# Fitting a nanobody to a cyclophilin-like domain

The nanobody covers a patch of strands and loops where aromatic side chains lie among acidic ones. This surface belongs to the target, a cyclophilin TM1367-like domain-containing protein from the TACK group.

Target sequence: MPYRVELEFSGGVRAVCVLGDVDELEKLVEKSPFKSEANRWGEEIYFELPVKLGLKGERTLMEVGEVAYWPEGNSLCLFFGPTPMSKGDKPVAYSDVKPLGRVVEGLEKLGKVKDGEEITIRVMKT

Starting nanobody: QVQLVESGGGSVQAGGSLRLSCAASGSISSFYVVGWFRQAPGKEREGVAALVTSNGRTYYANSVKGRFTVSLDNAKNTVYLQMNSLKPEDTALYYCAADTKVYKLNLRPSHFGYWGQGTQVTVSA

Predicted structure:
Amino acid sequence: MPYRVELEFSGGVRAVCVLGDVDELEKLVEKSPFKSEANRWGEEIYFELPVKLGLKGERTLMEVGEVAYWPEGNSLCLFFGPTPMSKGDKPVAYSDVKPLGRVVEGLEKLGKVKDGEEITIRVMKT
Amino acid sequence: QVQLVESGGGSVQAGGSLRLSCAASGSISSFYVVGWFRQAPGKEREGVAALVTSNGRTYYANSVKGRFTVSLDNAKNTVYLQMNSLKPEDTALYYCAADTKVYKLNLRPSHFGYWGQGTQVTVSA
């Protein structure tokens, strides 16, 4: 069953993601709640996870609203528009990522998140 | 800890070339990223070029693309900056920089925690 991720950014933005049934995500439930720091990379936010998931990256071409795991930086990535790697309107990941799900709430407000904001993350199995 | 020491700076006429070197006192492969920054008098320090040590991926400031090349020689524990087609606006103190933390490759000075003392490059018209 899917996982729900609730994100509260220190600047006031809130977002919610739903992720697919990937067993490794239980490791995040066990660490929930946890804090991290927002990193902006074009129209993408990524933040480091408190535990390695062990998932391999699959692709770099993303859709707006996708959420993925970035193995190289052990991070969760929220794509909301073009990144520095993009040639058009679609997000392009920095390196191969494992798609996990989508942003279902707050997508249109992610552009207000500043680099360096603290994030409180809650992860639960639904 | 690991020290970074730049060399190869000097004076050159516009259109000329220089190669800067940055020697690390420890293993340069222990860093995730290495790169070059510069600061002209009265200006903020700005990023020039960076390289990811594990895979050689590079990133350049728009002002130097096609003219400068960053490279790494792991065996010599040295990162280089080849500067071709130099312009007077390239005149600056050039710094080698590095860090261990994995960020998506960029030229933000705050993402680099290890710095050399700099080597002067002067390009005359």
């Amino acid at each position: 069953m899917p996982y729900r991720v609730e994100l509260e950014f220190s600047g006031g933005v809130r977002a919610v993601c739903v992720l697919g049934d990937v067993d490794e995500l239980e490791k995040l439930v066990e660490k929930s709640p946890f804090k991290s720091e927002a990193n902006r990379w074009g129209e993408e936010i990524y933040f480091e996870l408190p535990v390695k998931l062990g998932l391999k990256g699959e692709r770099t071409l993303m859709e707006v609203g996708e959420v993925a795991y970035w193995p190289e930086g052990n991070s969760l990535c929220l794509f909301f528009g073009p990144t520095p790697m993009s040639k058009g309107d679609k997000p392009v990941a920095y390196s191969d990522v494992k798609p996990l799900g989508r942003v279902v709430e707050g997508l249109e407000k992610l552009g207000k998140v500043k680099d360096g904001e603290e994030i409180t993350i809650r992860v639960m199995k639904t | 800890q690991v020290q970074l020491v730049e060399s190869g700076g000097g004076s050159v006429q516009a259109g000329g070339s220089l190669r800067l070197s940055c020697a690390a006192s420890g293993s340069i492969s222990s860093f995730y990223v290495v790169g070059w920054f510069r600061q002209a008098p009265g200006k903020e320090r700005e990023g020039v070029a960076a390289l990811v040590t594990s895979n050689g991926r590079t990133y350049y400031a728009n002002s130097v693309k096609g003219r400068f090349t960053v490279s790494l020689d792991n065996a010599k524990n040295t990162v280089y900056l080849q500067m071709n087609s130099l312009k007077p606006e390239d005149t600056a103190l050039y710094y080698c920089a590095a860090d261990t933390k994995v960020y998506k490759l960029n030229l933000r000075p705050s993402h680099f925690g290890y710095w050399g003392q700099g080597t002067q490059v002067t390009v005359s018209a």

Numbering is sequential along each chain, not by an antibody scheme. Initially, the binder's CDR3 loop lies against target Trp41, Tyr46, Trp70 and Tyr94, while CDR1 and CDR2 also reach Tyr94.

All structures and outcomes here come from computation rather than measurement. Each trial mutates the baseline, the best binder so far.

## Trial 1

Problem: If Val52→Ile, Lys104→Thr and Leu105→Met go into the binder, is the predicted complex more or less stable?

Solution: Far less stable. In the baseline's CDR3, Lys104 lies among the target's aromatic rings and pairs with its Glu44, while Leu105 meets its Tyr94. The variant cannot be placed reliably, so contacts offer no explanation, though threonine may be too short.

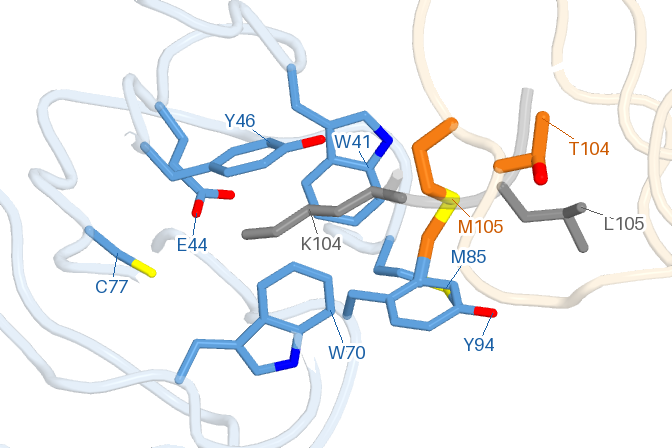
Lys104→Thr and Leu105→Met near target Trp41, Glu44 and Tyr94, with old side chains gray, new ones orange and target residues blue. Throughout, dashed lines are the polar contacts of just the one model drawn; the text counts only contacts that most of the models share.

## Trial 2

Problem: Does the Asn55→His, Lys104→Met variant lose predicted affinity?

Solution: No, it gains predicted affinity and becomes the baseline. In CDR2, His55 hydrogen-bonds to target Glu72, which asparagine only grazes. Met104 gives up the salt bridge but keeps the aromatic packing and the backbone hydrogen bond to target Tyr46. An uncharged chain may be easier to bury there, though either mutation could be responsible.

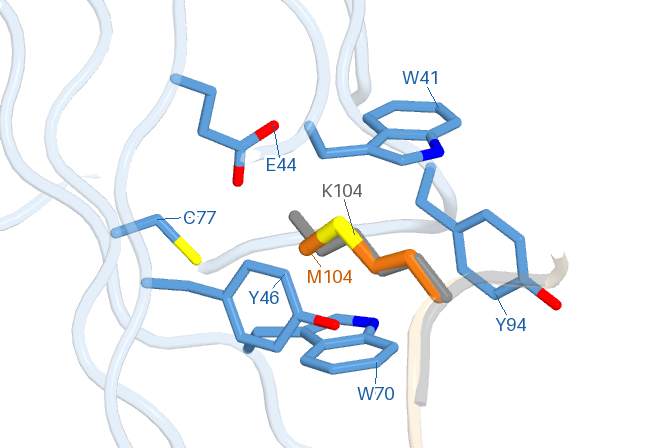
Lys104→Met among target Trp41, Glu44, Tyr46, Trp70 and Tyr94.

## Trial 3

Problem: Are Phe31→Leu, Val52→Ser and Tyr103→Arg a gain or a loss for predicted binding?

Solution: A gain, and all three carry forward. Arg103 in CDR3 replaces packing against target Asn39 with a hydrogen bond, while positions 31 and 52 make little or no contact. The binder's Ser54 and His55 engage target Glu72 more closely, perhaps offsetting several lost contacts with target Tyr94.

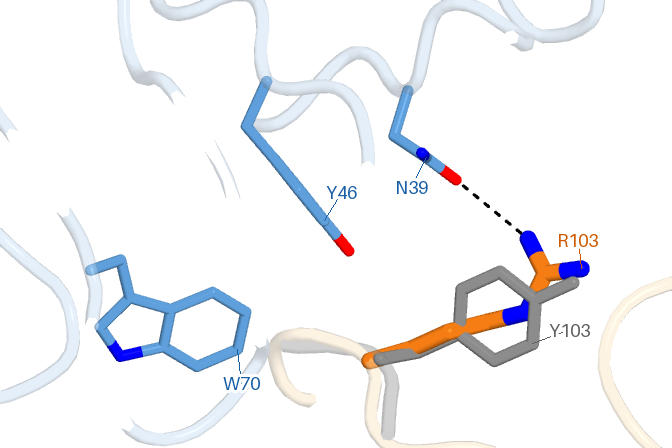
Tyr103→Arg beside target Asn39, Tyr46 and Trp70.

## Trial 4

Problem: With His55→Asn, Arg57→Gly and His111→Ser, is the modelled complex more or less stable?

Solution: Much less stable. In CDR2, Asn55 lets go of target Glu72, and Gly57 loses arginine's contacts with target Met85 and the Tyr94 backbone. Ser111 in CDR3 drops a hydrogen bond to target Asp115. The smaller residues probably lack the reach.

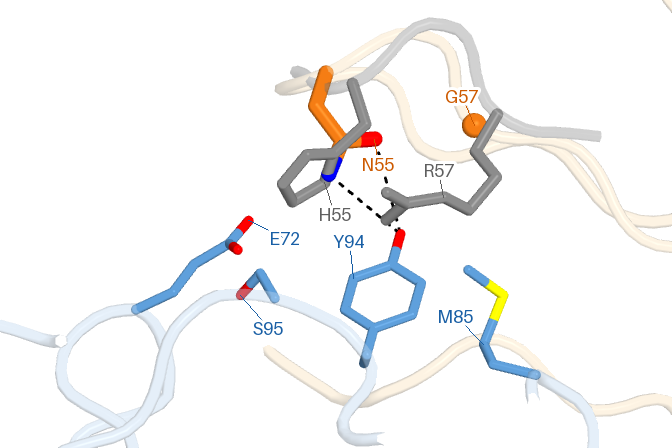
His55→Asn and Arg57→Gly near target Glu72, Met85 and Tyr94.

## Trial 5

Problem: Is the Arg57→Leu, His111→Asn variant expected to lose affinity?

Solution: Yes, a great deal. Leu57 rests against target Met85 and Tyr94, but its hydrocarbon side chain cannot supply arginine's hydrogen bond. Asn111 loses target Asp115, and the binder's Ser54 and Arg103 also lose hydrogen bonds.

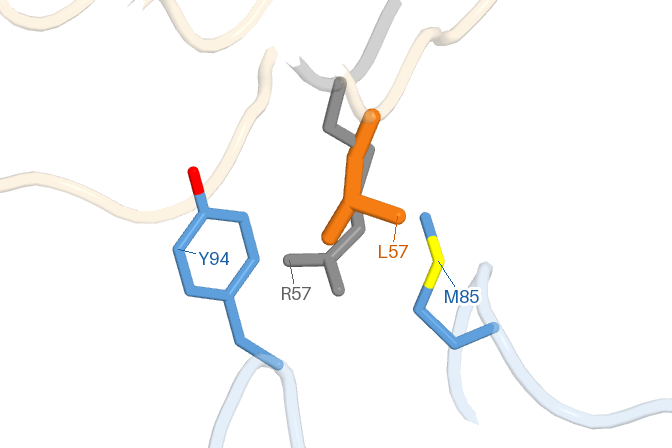
Arg57→Leu beside target Met85 and Tyr94.

## Trial 6

Problem: Would Arg57→Tyr and Leu105→Tyr be a gain or a loss for computed binding?

Solution: A loss. Tyr57 still touches target Met85, and Tyr105 keeps a backbone hydrogen bond to target Trp41, but both part from target Tyr94. Rigid rings may fit poorly around that residue.

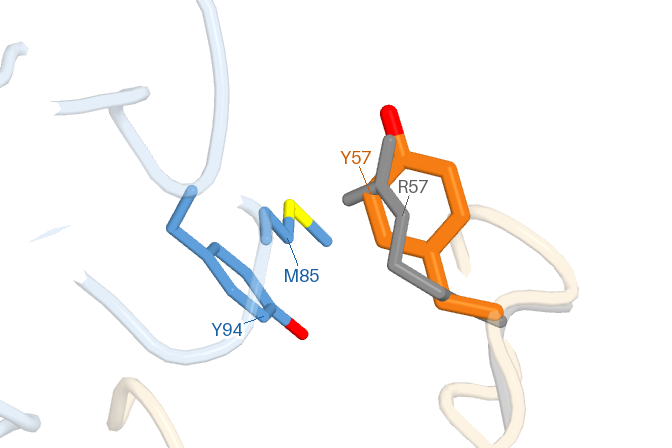
Arg57→Tyr beside target Met85 and Tyr94.

## Trial 7

Problem: If the binder takes Ser54→Arg, Thr100→Ser and Val102→Pro, is the predicted complex more or less stable?

Solution: More stable, making this the baseline. Arg54 in CDR2 turns a hydrogen bond with target Glu72 into a salt bridge with packing. In CDR3, position 100 stays out of contact, and Pro102 keeps target Glu72 but leaves Trp70 and Gly73. The charge pair, or a stiffer loop, may outweigh the hydrogen bonds lost by binder Arg103 and His111.

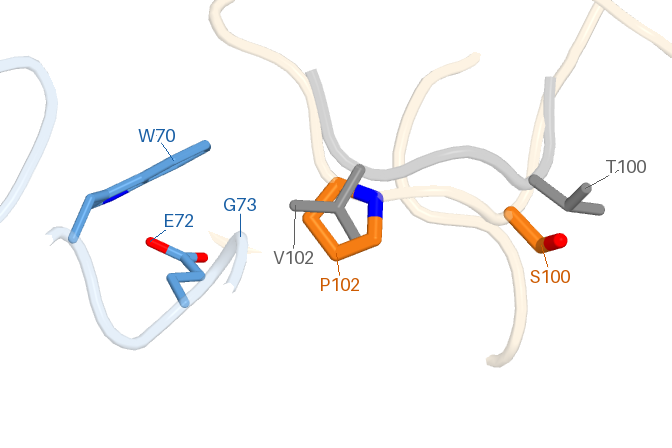
Val102→Pro and Thr100→Ser near target Trp70, Glu72 and Gly73.

## Trial 8

Problem: Does the His55→Val, Pro102→Asn, Arg108→His variant lose predicted affinity?

Solution: Yes, heavily. Arg108 in CDR3 pairs with target Asp115 and bonds to the target's Arg40 backbone; the shorter, mostly neutral histidine does neither. Val55 loses contact and the binder shifts, although Asn102 finds the backbone of target Glu72.

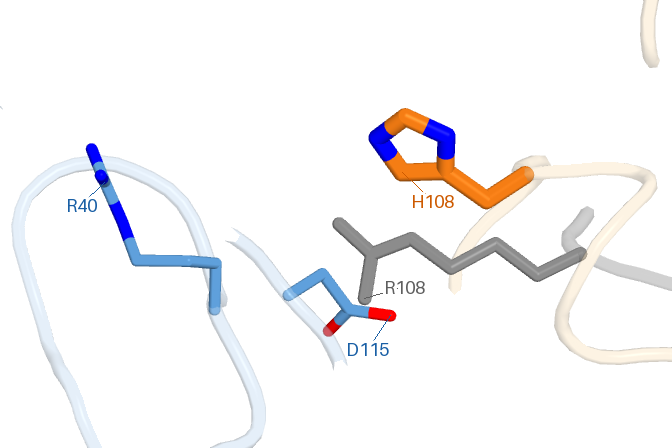
Arg108→His near target Arg40 and Asp115.

## Trial 9

Problem: Are Arg54→Lys and Met104→Pro a gain or a loss for modelled binding?

Solution: A large loss. Lys54 preserves the salt bridge to target Glu72, so suspicion falls on Pro104. Proline, which has no backbone NH, stays among the rings but loses the hydrogen bond to target Tyr46 and contact with Glu44. Binder Leu105 also loses its bond to target Trp41.

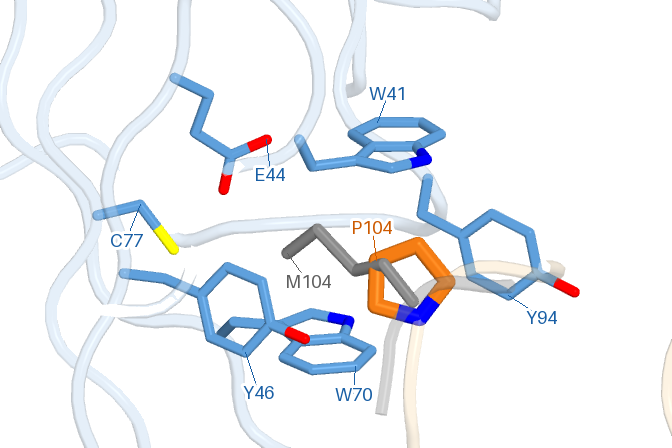
Met104→Pro among target Trp41, Glu44, Tyr46 and Trp70.

## Trial 10

Problem: With Arg57→Val, Met104→Val and Arg108→Lys, is the computed complex more or less stable?

Solution: Far less stable. Each position loses a hydrogen bond to the target: Val57 to Tyr94, Val104 to Tyr46 and Lys108 to Arg40. Lysine still pairs with target Asp115, but binder Arg54 separates from target Glu72. The damage may well be shared.

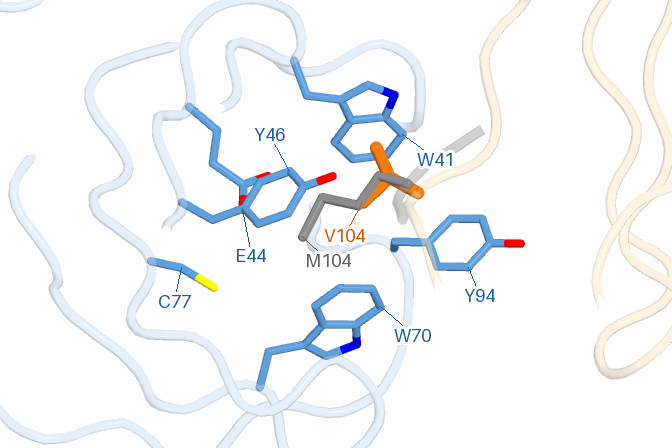
Met104→Val among target Trp41, Glu44, Tyr46 and Tyr94.

## Trial 11

Problem: Is the Ser52→Thr, His55→Phe, Leu105→Tyr variant predicted to lose affinity?

Solution: Yes, by a wide margin. Phe55 touches target Glu72 but lacks histidine's hydrogen-bonding nitrogens, and binder Arg54 loses its salt bridge there. Tyr105 leaves target Tyr94 and only brushes Trp41, while Thr52 has no lasting contact. New contacts elsewhere apparently cannot compensate.

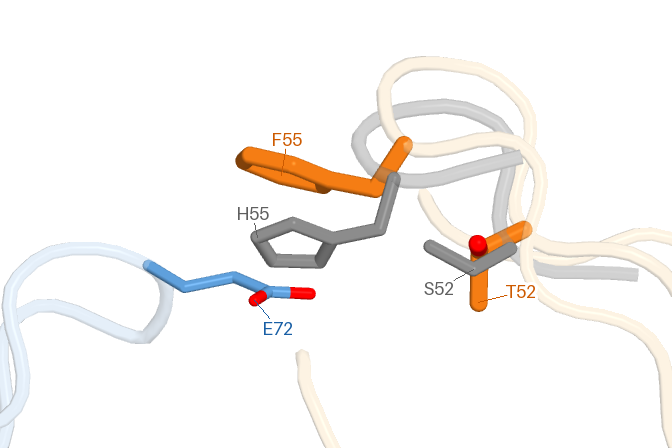
His55→Phe and Ser52→Thr near target Glu72, with the old binder laid onto the new pose.

## Trial 12

Problem: Would His55→Arg, Met104→Val and Leu105→Val be a gain or a loss for predicted binding?

Solution: A large loss. The original residues all touch target Tyr94, and the variant has no dependable placement to compare. Adjacent valines, short and branched near the backbone, may suit the aromatic patch poorly.

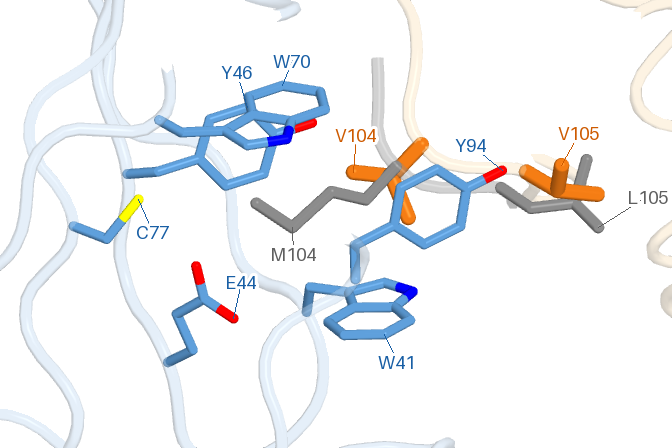
Met104→Val and Leu105→Val, overlaid on the earlier pose, near target Trp41, Tyr46 and Tyr94.

## Trial 13

Problem: If Arg54→Ser, Pro102→Val and Met104→Pro go in, is the modelled complex more or less stable?

Solution: Much less stable. The new contacts are too uncertain to read. Chemically, Ser54 cannot keep the salt bridge to target Glu72, and Pro104 cannot donate a backbone hydrogen bond. Val102 restores the starting residue.

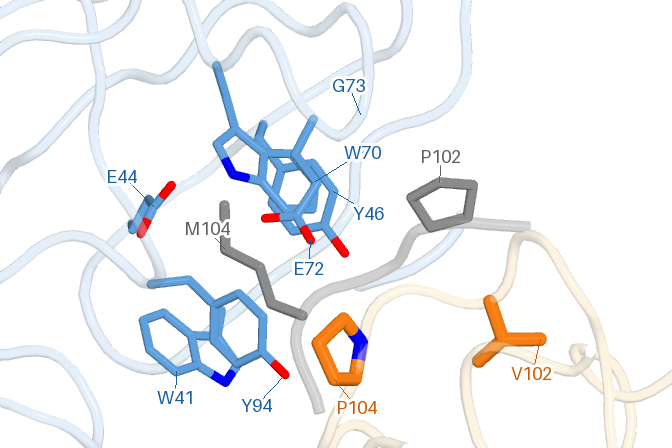
Met104→Pro and Pro102→Val, overlaid on the earlier pose, near target Tyr46, Trp70 and Glu72.

## Trial 14

Problem: Does the His55→Asn, Met104→Pro variant lose computed affinity?

Solution: Yes, sharply. Asn55 keeps a hydrogen bond to target Glu72 but lacks the ring's packing, and binder Arg54 loses its salt bridge. Pro104 gives up the bond to target Tyr46 and contact with Glu44 and Trp70, suggesting that both loops fit less well.

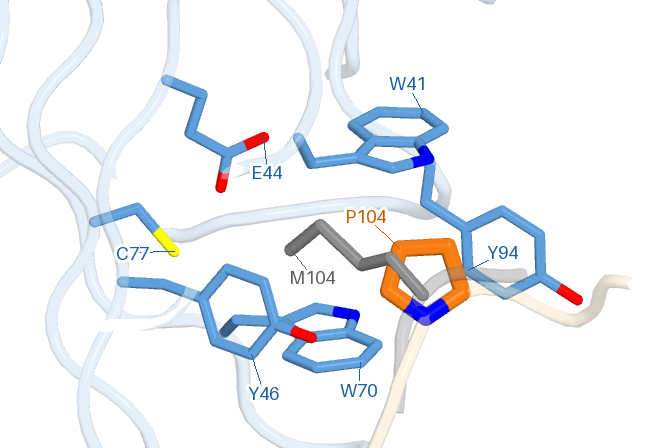
Met104→Pro among target Trp41, Tyr46, Trp70 and Tyr94.

## Trial 15

Problem: Are Arg54→Tyr, His55→Lys and Arg108→Asn a gain or a loss for expected binding?

Solution: A loss. Neutral Tyr54 and Asn108 forfeit the salt bridges to target Glu72 and Asp115, although binder His111 regains a bond to the latter. Lys55 finds no stable partner, so a nearby positive charge seems insufficient.

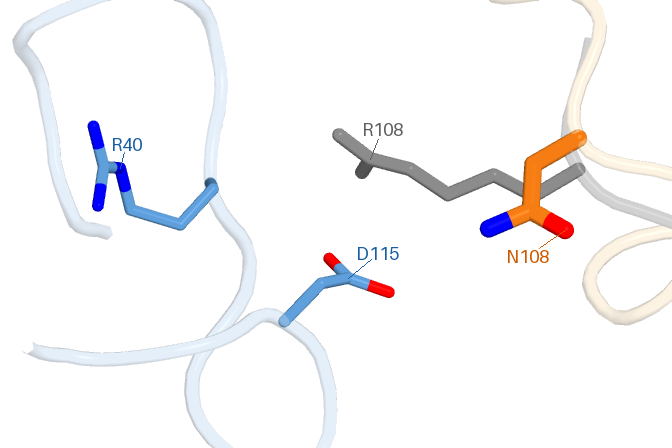
Arg108→Asn near target Arg40 and Asp115.

## Trial 16

Problem: With His55→Asn, Met104→Pro and Leu105→Phe, is the predicted complex more or less stable?

Solution: Far less stable. The replaced residues hydrogen-bond to target Glu72, Tyr46 and Trp41, respectively. Proline beside a bulky ring may distort CDR3, but without a trustworthy model of the complex the cause stays open.

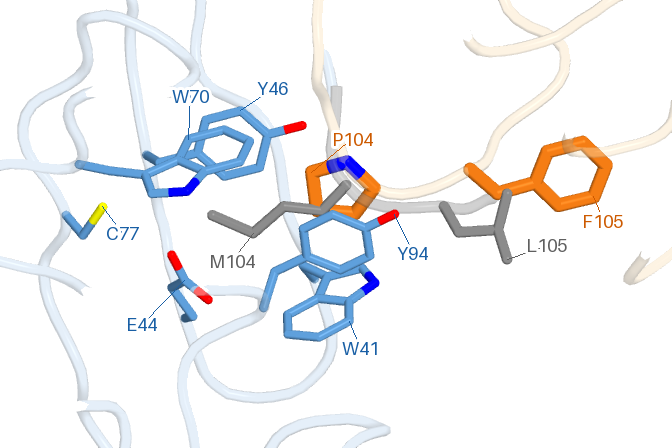
Met104→Pro and Leu105→Phe, overlaid on the earlier pose, near target Trp41, Tyr46 and Tyr94.

## What this target wants

The best design comes from trial 7 and is predicted to bind far better than the start, with a confidently modelled interface. It carries Phe31→Leu, Val52→Ser, Ser54→Arg, Asn55→His, Thr100→Ser, Val102→Pro, Tyr103→Arg and Lys104→Met.

Final nanobody: QVQLVESGGGSVQAGGSLRLSCAASGSISSLYVVGWFRQAPGKEREGVAALSTRHGRTYYANSVKGRFTVSLDNAKNTVYLQMNSLKPEDTALYYCAADSKPRMLNLRPSHFGYWGQGTQVTVSA

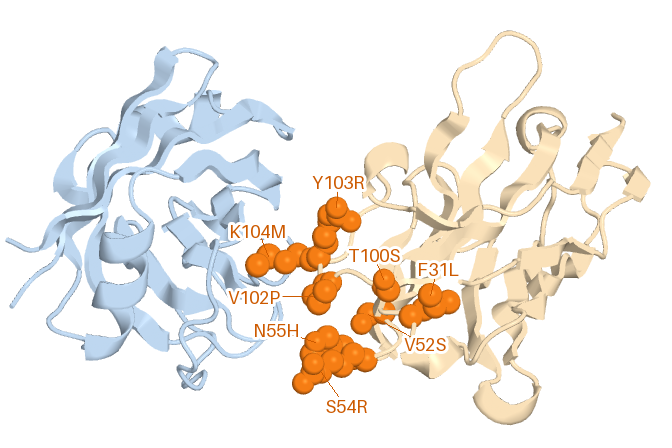
The final complex, with the target pale blue, the binder pale orange and side chains that differ from the start as orange spheres.

No trial tests a mutation alone, so individual preferences are inferences. In CDR3, the predictions favor a flexible, uncharged Met104 among target Trp41, Tyr46, Trp70 and Tyr94, with aliphatic Leu105 beside it and both backbones free to hydrogen-bond.

Around that core, they favor positive side chains facing the target's acids: Arg54 to Glu72, Lys101 to Glu48 and Arg108 to Asp115. Binder Tyr32 and His55 add hydrogen-bonding rings at target Glu72, where binder Pro102 also rests, and the long Arg57 reaches the target's Tyr94 backbone.

The predictions disfavor designs with proline, valine or threonine at binder position 104, aromatic rings at 105, or replacements for His55, Arg57 and Arg108.